Researcher: The target, a SiaC family regulatory phosphoprotein domain-containing protein from Bacteroidota, is MEDLFYEATHSTPGIALNSSTGTIELYGRSIPENAMNVYKPVLNWLDKYSVQPKETTTLNFKIEFFNTSSSKFILQILKKLEELHRQNFEVKVNWFYNDEDILDLAEDYKELVKIPFAFHEAVLK

The starting nanobody, numbered sequentially, is QVQLVESGGGLVQAGGSLRLSCAASGFTRPINRQYWYRQAPGKEREWVAAIFASLGVTEYADSVKGRFTISRDNAKNTVYLQMNSLKPEDTAVYYCYVKRGSEYWGQGTQVTVSA

Where do they meet?

Modeller: On a mostly helical surface mixing acidic and hydrophobic residues. In the binder's CDR1, Arg29 forms salt bridges with target Glu100, Asp101 and Asp104, and Arg33 with Asp108. In CDR2, Phe52, Leu55 and Val57 cover a patch formed by target Asp108, Tyr109, Glu111 and Leu112. All structures and outcomes here are computed, not measured.

Researcher: What does R33N+L55H+E59N do?

Modeller: Predicted binding is much weaker, with no reliable pose. Asparagine cannot replace Arg33's salt bridge to target Asp108, and histidine makes position 55 more polar beside Tyr109. Either could matter.

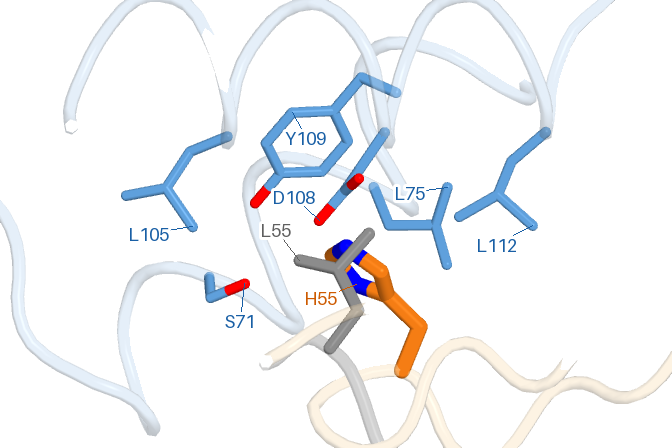
L55H near target Tyr109 and Leu112, with the old side chain gray, the new orange and target residues blue. In every panel, a dashed line is a polar contact in that particular model; a bond that most other predictions lack is treated as absent in the text.

Researcher: And R29F+G56H+V57I?

Modeller: A predicted gain, making this the working design. Phe29 gives up the arginine's salt bridges, but His56 reaches target Thr68, and the larger Ile57 adds Leu75 to its Leu112 contact. Binder Asn32 now hydrogen-bonds to Asp108, while Leu55 meets Phe66 and bonds through backbone to Ser71. Fuller CDR2 packing may outweigh the lost charge pairs.

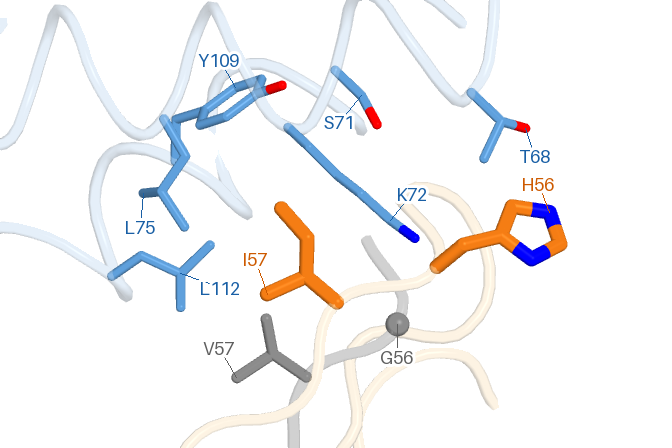
V57I and G56H with target Thr68, Leu75 and Leu112.

Researcher: What about S54N+L55A?

Modeller: It is predicted to impair binding severely, and placement is uncertain. Ser54 only grazes the target, but Leu55 nestles among its Phe66, Leu105, Asp108 and Tyr109. Alanine probably leaves that space unfilled.

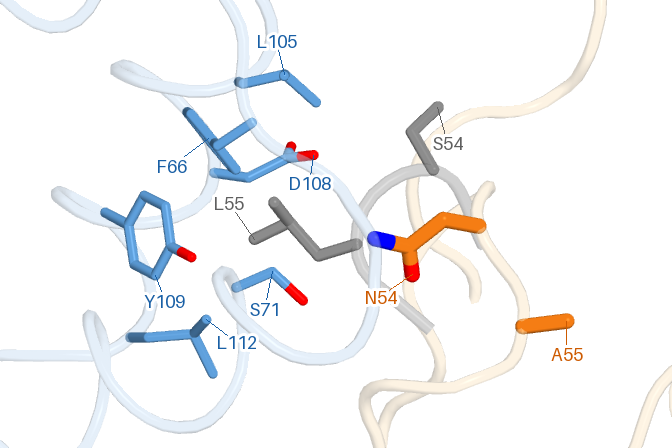
L55A and S54N overlaid on the earlier pose, near target Phe66 and Tyr109.

Researcher: S54T+E59S?

Modeller: Predicted binding is about unchanged, so the working design stays. Thr54 rests against target Leu105, and binder Asn32 and Arg33 pick up Asp104. That may offset losing Glu59's salt bridge to Lys79, Arg33's bond to the Glu107 backbone and Leu55's contacts with Phe66 and Ser71.

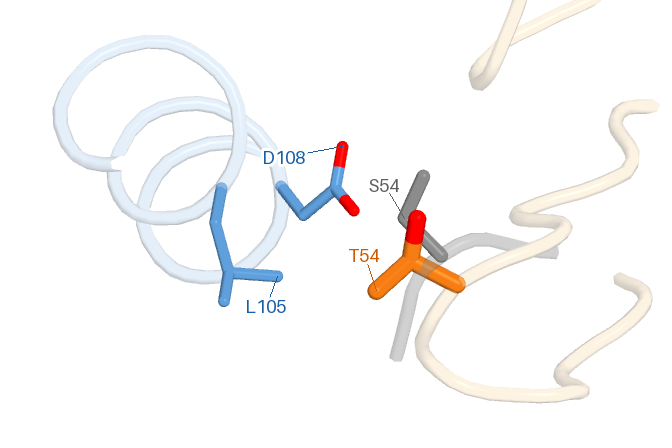
S54T beside target Leu105 and Asp108.

Researcher: How does Y35F+S54T+L55H fare?

Modeller: A large predicted loss, without a dependable pose. Tyr35 in CDR1 only brushes target Glu111, and Thr54 was tolerated in the previous variant. Suspicion falls on the polar histidine in Leu55's largely hydrophobic niche.

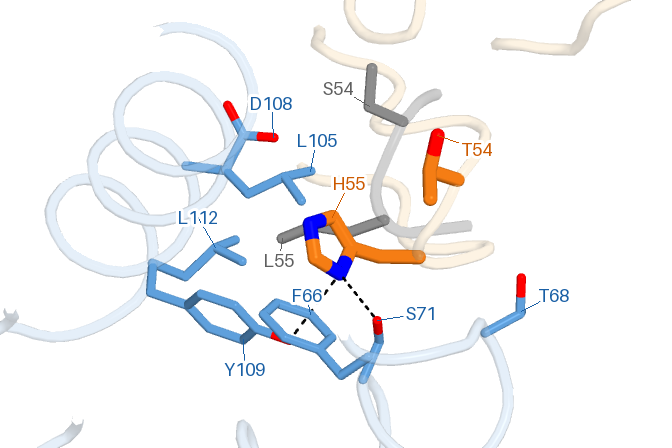
L55H and S54T near target Phe66, Leu105 and Tyr109.

Researcher: R33K+F52H?

Modeller: This is predicted to destabilize the complex greatly, leaving its geometry unclear. Lysine keeps the charge but lacks the branched tip with which arginine can engage both target Asp108 and the Glu107 backbone. Histidine also offers Leu112 less hydrophobic surface than Phe52.

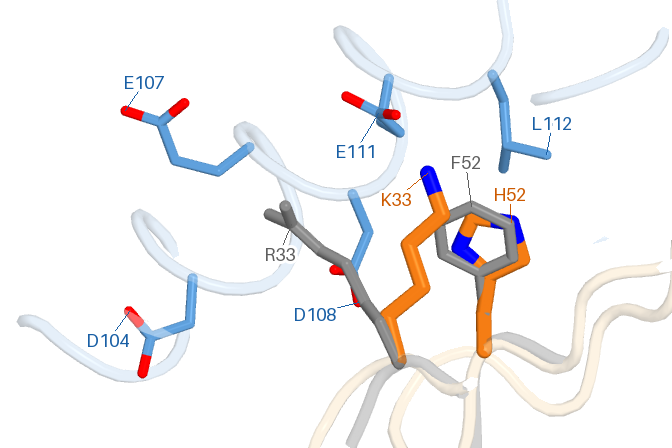
R33K and F52H superposed on the earlier pose, with target Glu107, Asp108 and Leu112.

Researcher: What happens with R33S+I57L?

Modeller: Predicted binding is far weaker, and no trustworthy pose emerges. Serine is too short and uncharged to stand in for Arg33. Leucine's different branching could also disturb the fit against target Leu75 and Leu112.

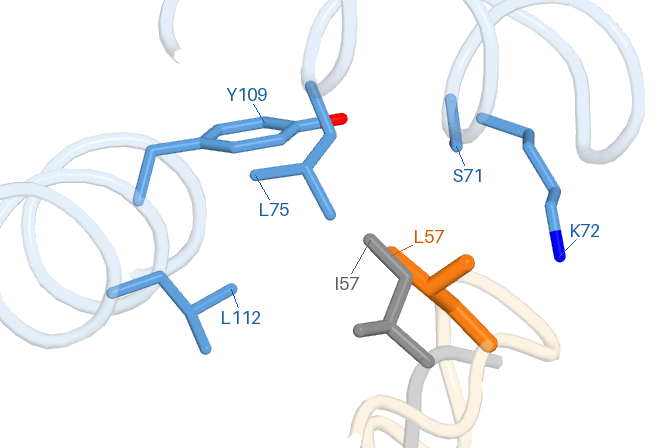
I57L near target Leu75 and Leu112.

Researcher: And L55F+H56D?

Modeller: The variant is predicted to bind much more weakly, with its position unresolved. Phenylalanine is hydrophobic but may be too bulky for Leu55's niche, while aspartate brings a charge to the contact with target Thr68.

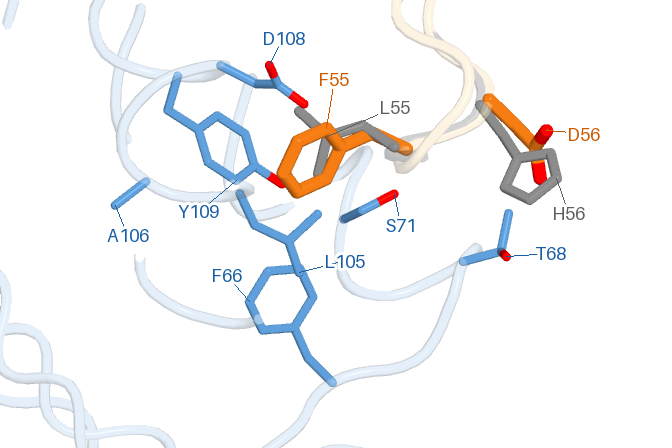
L55F and H56D placed on the earlier pose, near target Phe66, Thr68 and Tyr109.

Researcher: A53S+S54K?

Modeller: It is predicted to improve binding and becomes the working design. Where Ser54 just skimmed the surface, the long, positive Lys54 forms a salt bridge with target Asp104. That is the likely reason, although Ser53, which like the alanine makes no lasting contact, could influence the loop.

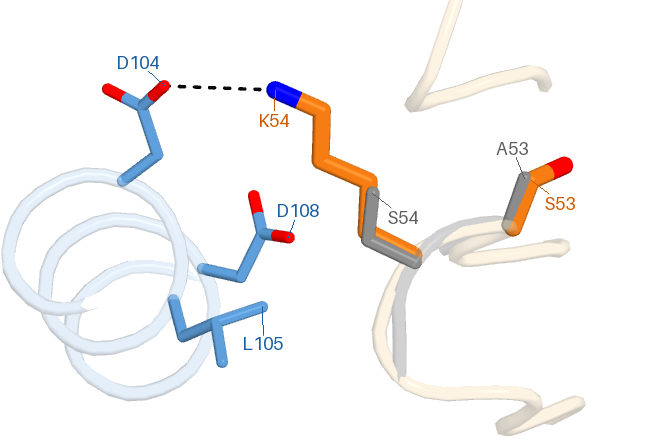
S54K and A53S with target Asp104, Leu105 and Asp108.

Researcher: What about L55E+K99R?

Modeller: The predicted loss is large and the pose unreliable. Glutamate would bury a negative charge in Leu55's niche, next to target Asp108. That seems costlier than changing Lys99 in CDR3, which hardly reaches Glu111 here.

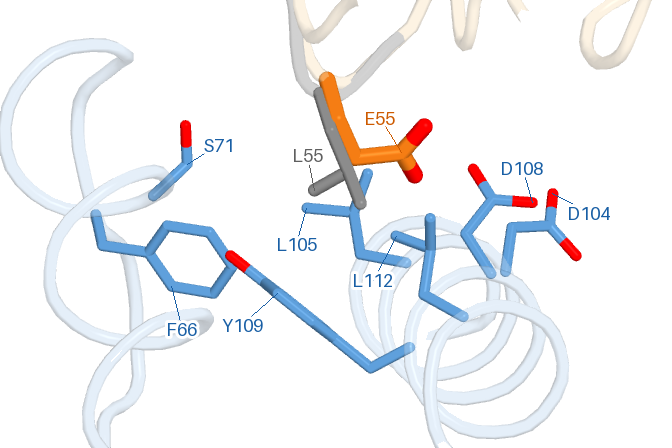
L55E overlaid on the earlier pose, among target Phe66, Leu105, Asp108 and Tyr109.

Researcher: H56A+R100D?

Modeller: Predicted binding is stronger, and both swaps join the working design. Ala56 sits against target Thr68 as histidine did, so the ring seems unnecessary. Position 100 in CDR3 has no persistent contact before or after. The contacts don't explain this gain.

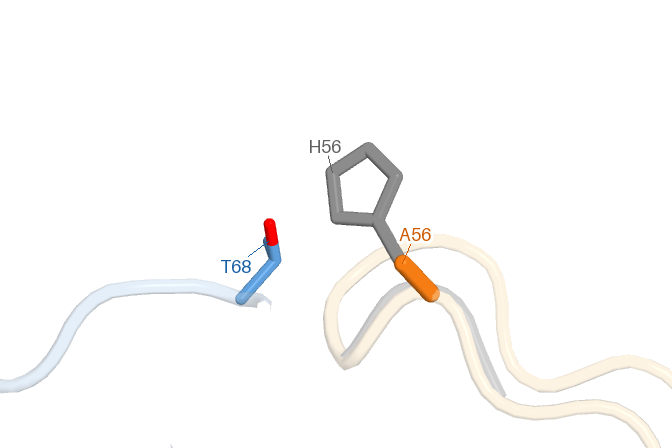
H56A beside target Thr68.

Researcher: How about N32S+F52L+E59S?

Modeller: It is predicted to impair binding sharply. Ser32 drops the hydrogen bond to target Asp108, Leu52 no longer covers Glu111, and Ser59 trades the Lys79 salt bridge for contact with Leu112. Binder Arg33 shifts toward Asp104, and Ile57 leaves Leu112 for Ser71. Several small disruptions may add up.

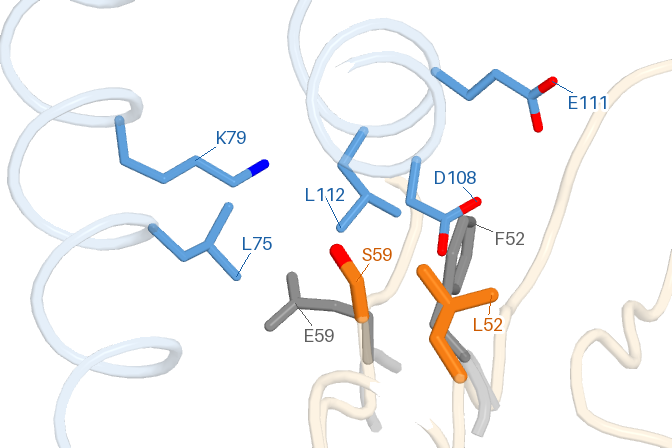
F52L and E59S with target Lys79, Glu111 and Leu112.

Researcher: Y35L+F52Y?

Modeller: A predicted loss. Tyr52 keeps the ring's packing and adds a hydrogen bond to target Glu111. However, Leu35 loses its light touch on that residue, and binder Arg33 releases the Glu107 backbone. The new bond apparently fails to compensate.

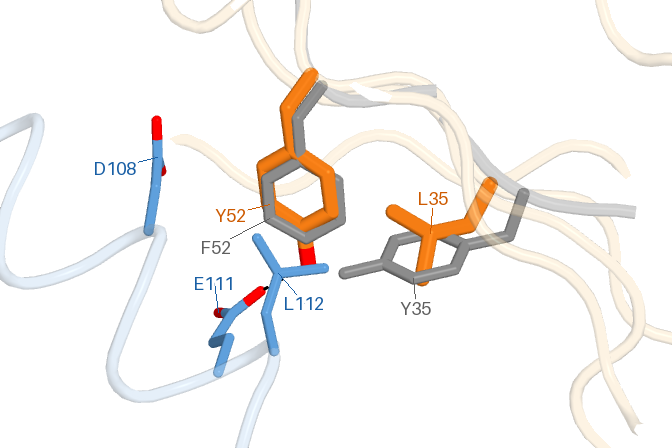
F52Y and Y35L near target Asp108, Glu111 and Leu112.

Researcher: And R33W+E59Q?

Modeller: Predicted binding is much weaker, with no well-defined pose. In the working design, Arg33 pairs with both target Asp108 and Glu111, which neutral tryptophan cannot do. Glutamine removes the salt bridge to Lys79 as well.

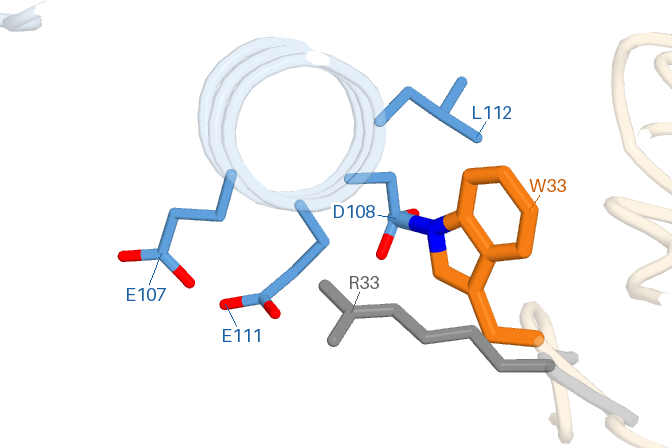
R33W near target Glu107, Asp108 and Glu111.

Researcher: Y35T+F52Y+E59A?

Modeller: It is predicted to bind more weakly. Tyr52 again bonds to target Glu111, and again binder Arg33 lets go of the Glu107 backbone. Thr35 is out of contact, and Ala59 cannot pair with Lys79. Both Tyr52 variants also replace Tyr35, so the hydroxyl's own effect is unknown.

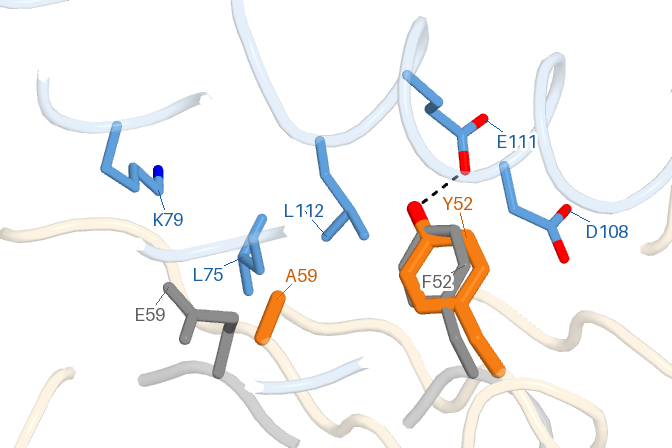
F52Y and E59A with target Lys79, Glu111 and Leu112.

Researcher: What does N32S+E59D do?

Modeller: It is predicted to destabilize the complex. Asp59 preserves the salt bridge to target Lys79, and binder Ile57 even adds contacts with Ser71 and Lys72. Ser32's missing hydrogen bond to Asp108 is the likelier cause, though the shorter acid may contribute.

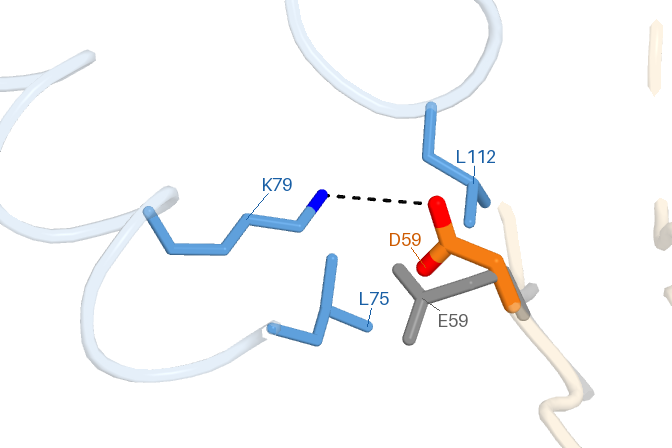
E59D near target Leu75, Lys79 and Leu112.

Researcher: F52W+L55Y+K99S?

Modeller: A large predicted loss, with placement in doubt. Bigger side chains at 52 and 55 may crowd the patch around target Asp108. Serine also removes the salt bridge that Lys99 now makes with Glu111.

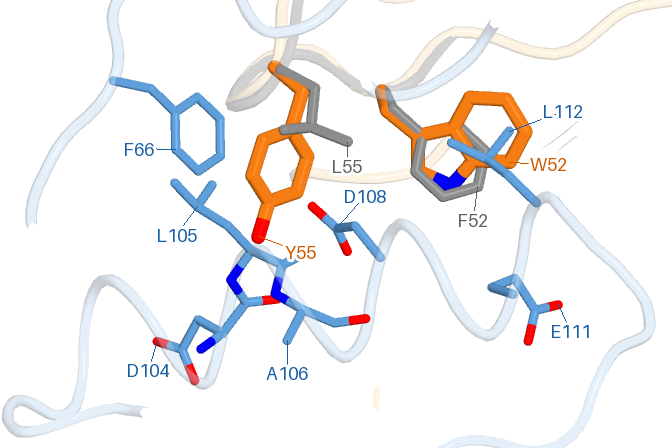
L55Y and F52W superposed on the earlier pose, near target Phe66, Asp108 and Leu112.

Researcher: K54L+I57L+E59K?

Modeller: Predicted binding is far weaker. Leu54 lies against target Leu105, Leu57 spreads onto Lys72 and Tyr109, and Lys59 bonds to the backbone of Glu111 and Leu112. But the salt bridges to Asp104 and Lys79 are gone, as is binder Arg33's packing against Glu111. The added contacts seem a poor substitute.

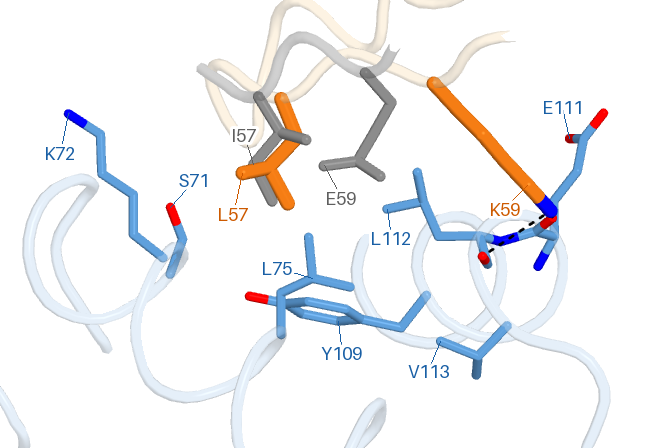
I57L and E59K with target Lys72, Leu75, Tyr109 and Leu112.

Researcher: And F52E+I57M+K99R?

Modeller: This is predicted to impair binding greatly, and the pose is uncertain. Glu52 would put a negative charge beside target Asp108 and Glu111 in place of a well-packed ring. Flexible Met57 may fit Leu75 less well, while Arg99 at least keeps its charge.

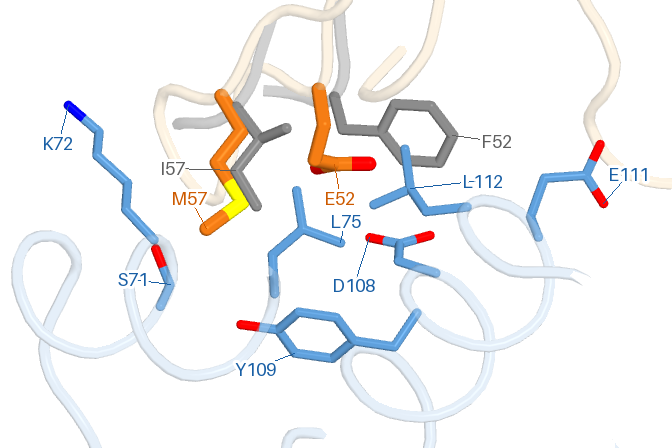
I57M and F52E placed on the earlier pose, near target Leu75, Asp108 and Glu111.

Researcher: Which design comes out best?

Modeller: The one carrying R29F+A53S+S54K+G56A+V57I+R100D. Its modelled interface is confident, and it is predicted to bind much more tightly than the start. Its sequence is QVQLVESGGGLVQAGGSLRLSCAASGFTFPINRQYWYRQAPGKEREWVAAIFSKLAITEYADSVKGRFTISRDNAKNTVYLQMNSLKPEDTAVYYCYVKDGSEYWGQGTQVTVSA

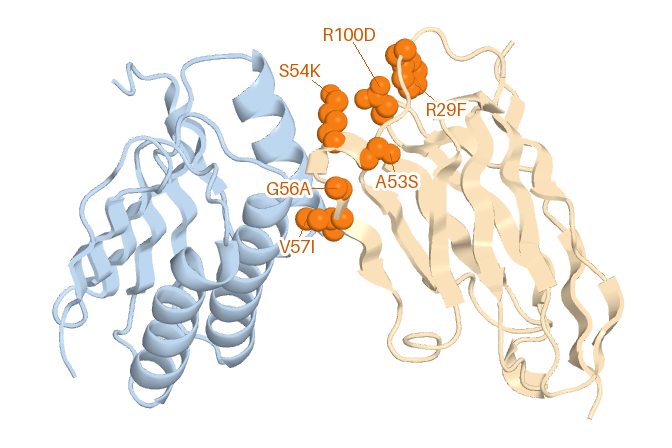
The final complex, with the target pale blue, the binder pale orange and side chains that differ from the start as orange spheres.

Researcher: So what does this target want from a binder?

Modeller: The predictions favor a hydrophobic CDR2 core edged with complementary charges. The core is Leu55 among target Phe66, Leu105 and Tyr109, Phe52 over Asp108, Glu111 and Leu112, and Ile57 against Leu75 and Leu112. Alanine suffices at binder position 56, facing Thr68.

Along the target's acidic helix, they favor Arg33 for Asp108 and Glu111, Lys54 for Asp104, Lys99 for Glu111, and Asn32 as a hydrogen-bond donor to Asp108. Binder Glu59 complements Lys79, though one variant loses that pairing without a net predicted cost.

Avoid replacing Arg33 or Leu55, since every variant that does so shows a large predicted loss. Also avoid acids in the core, shrinking or enlarging Phe52, and trading salt bridges for extra packing at 54 and 59. Because the swaps always come in groups, each of these preferences remains an inference.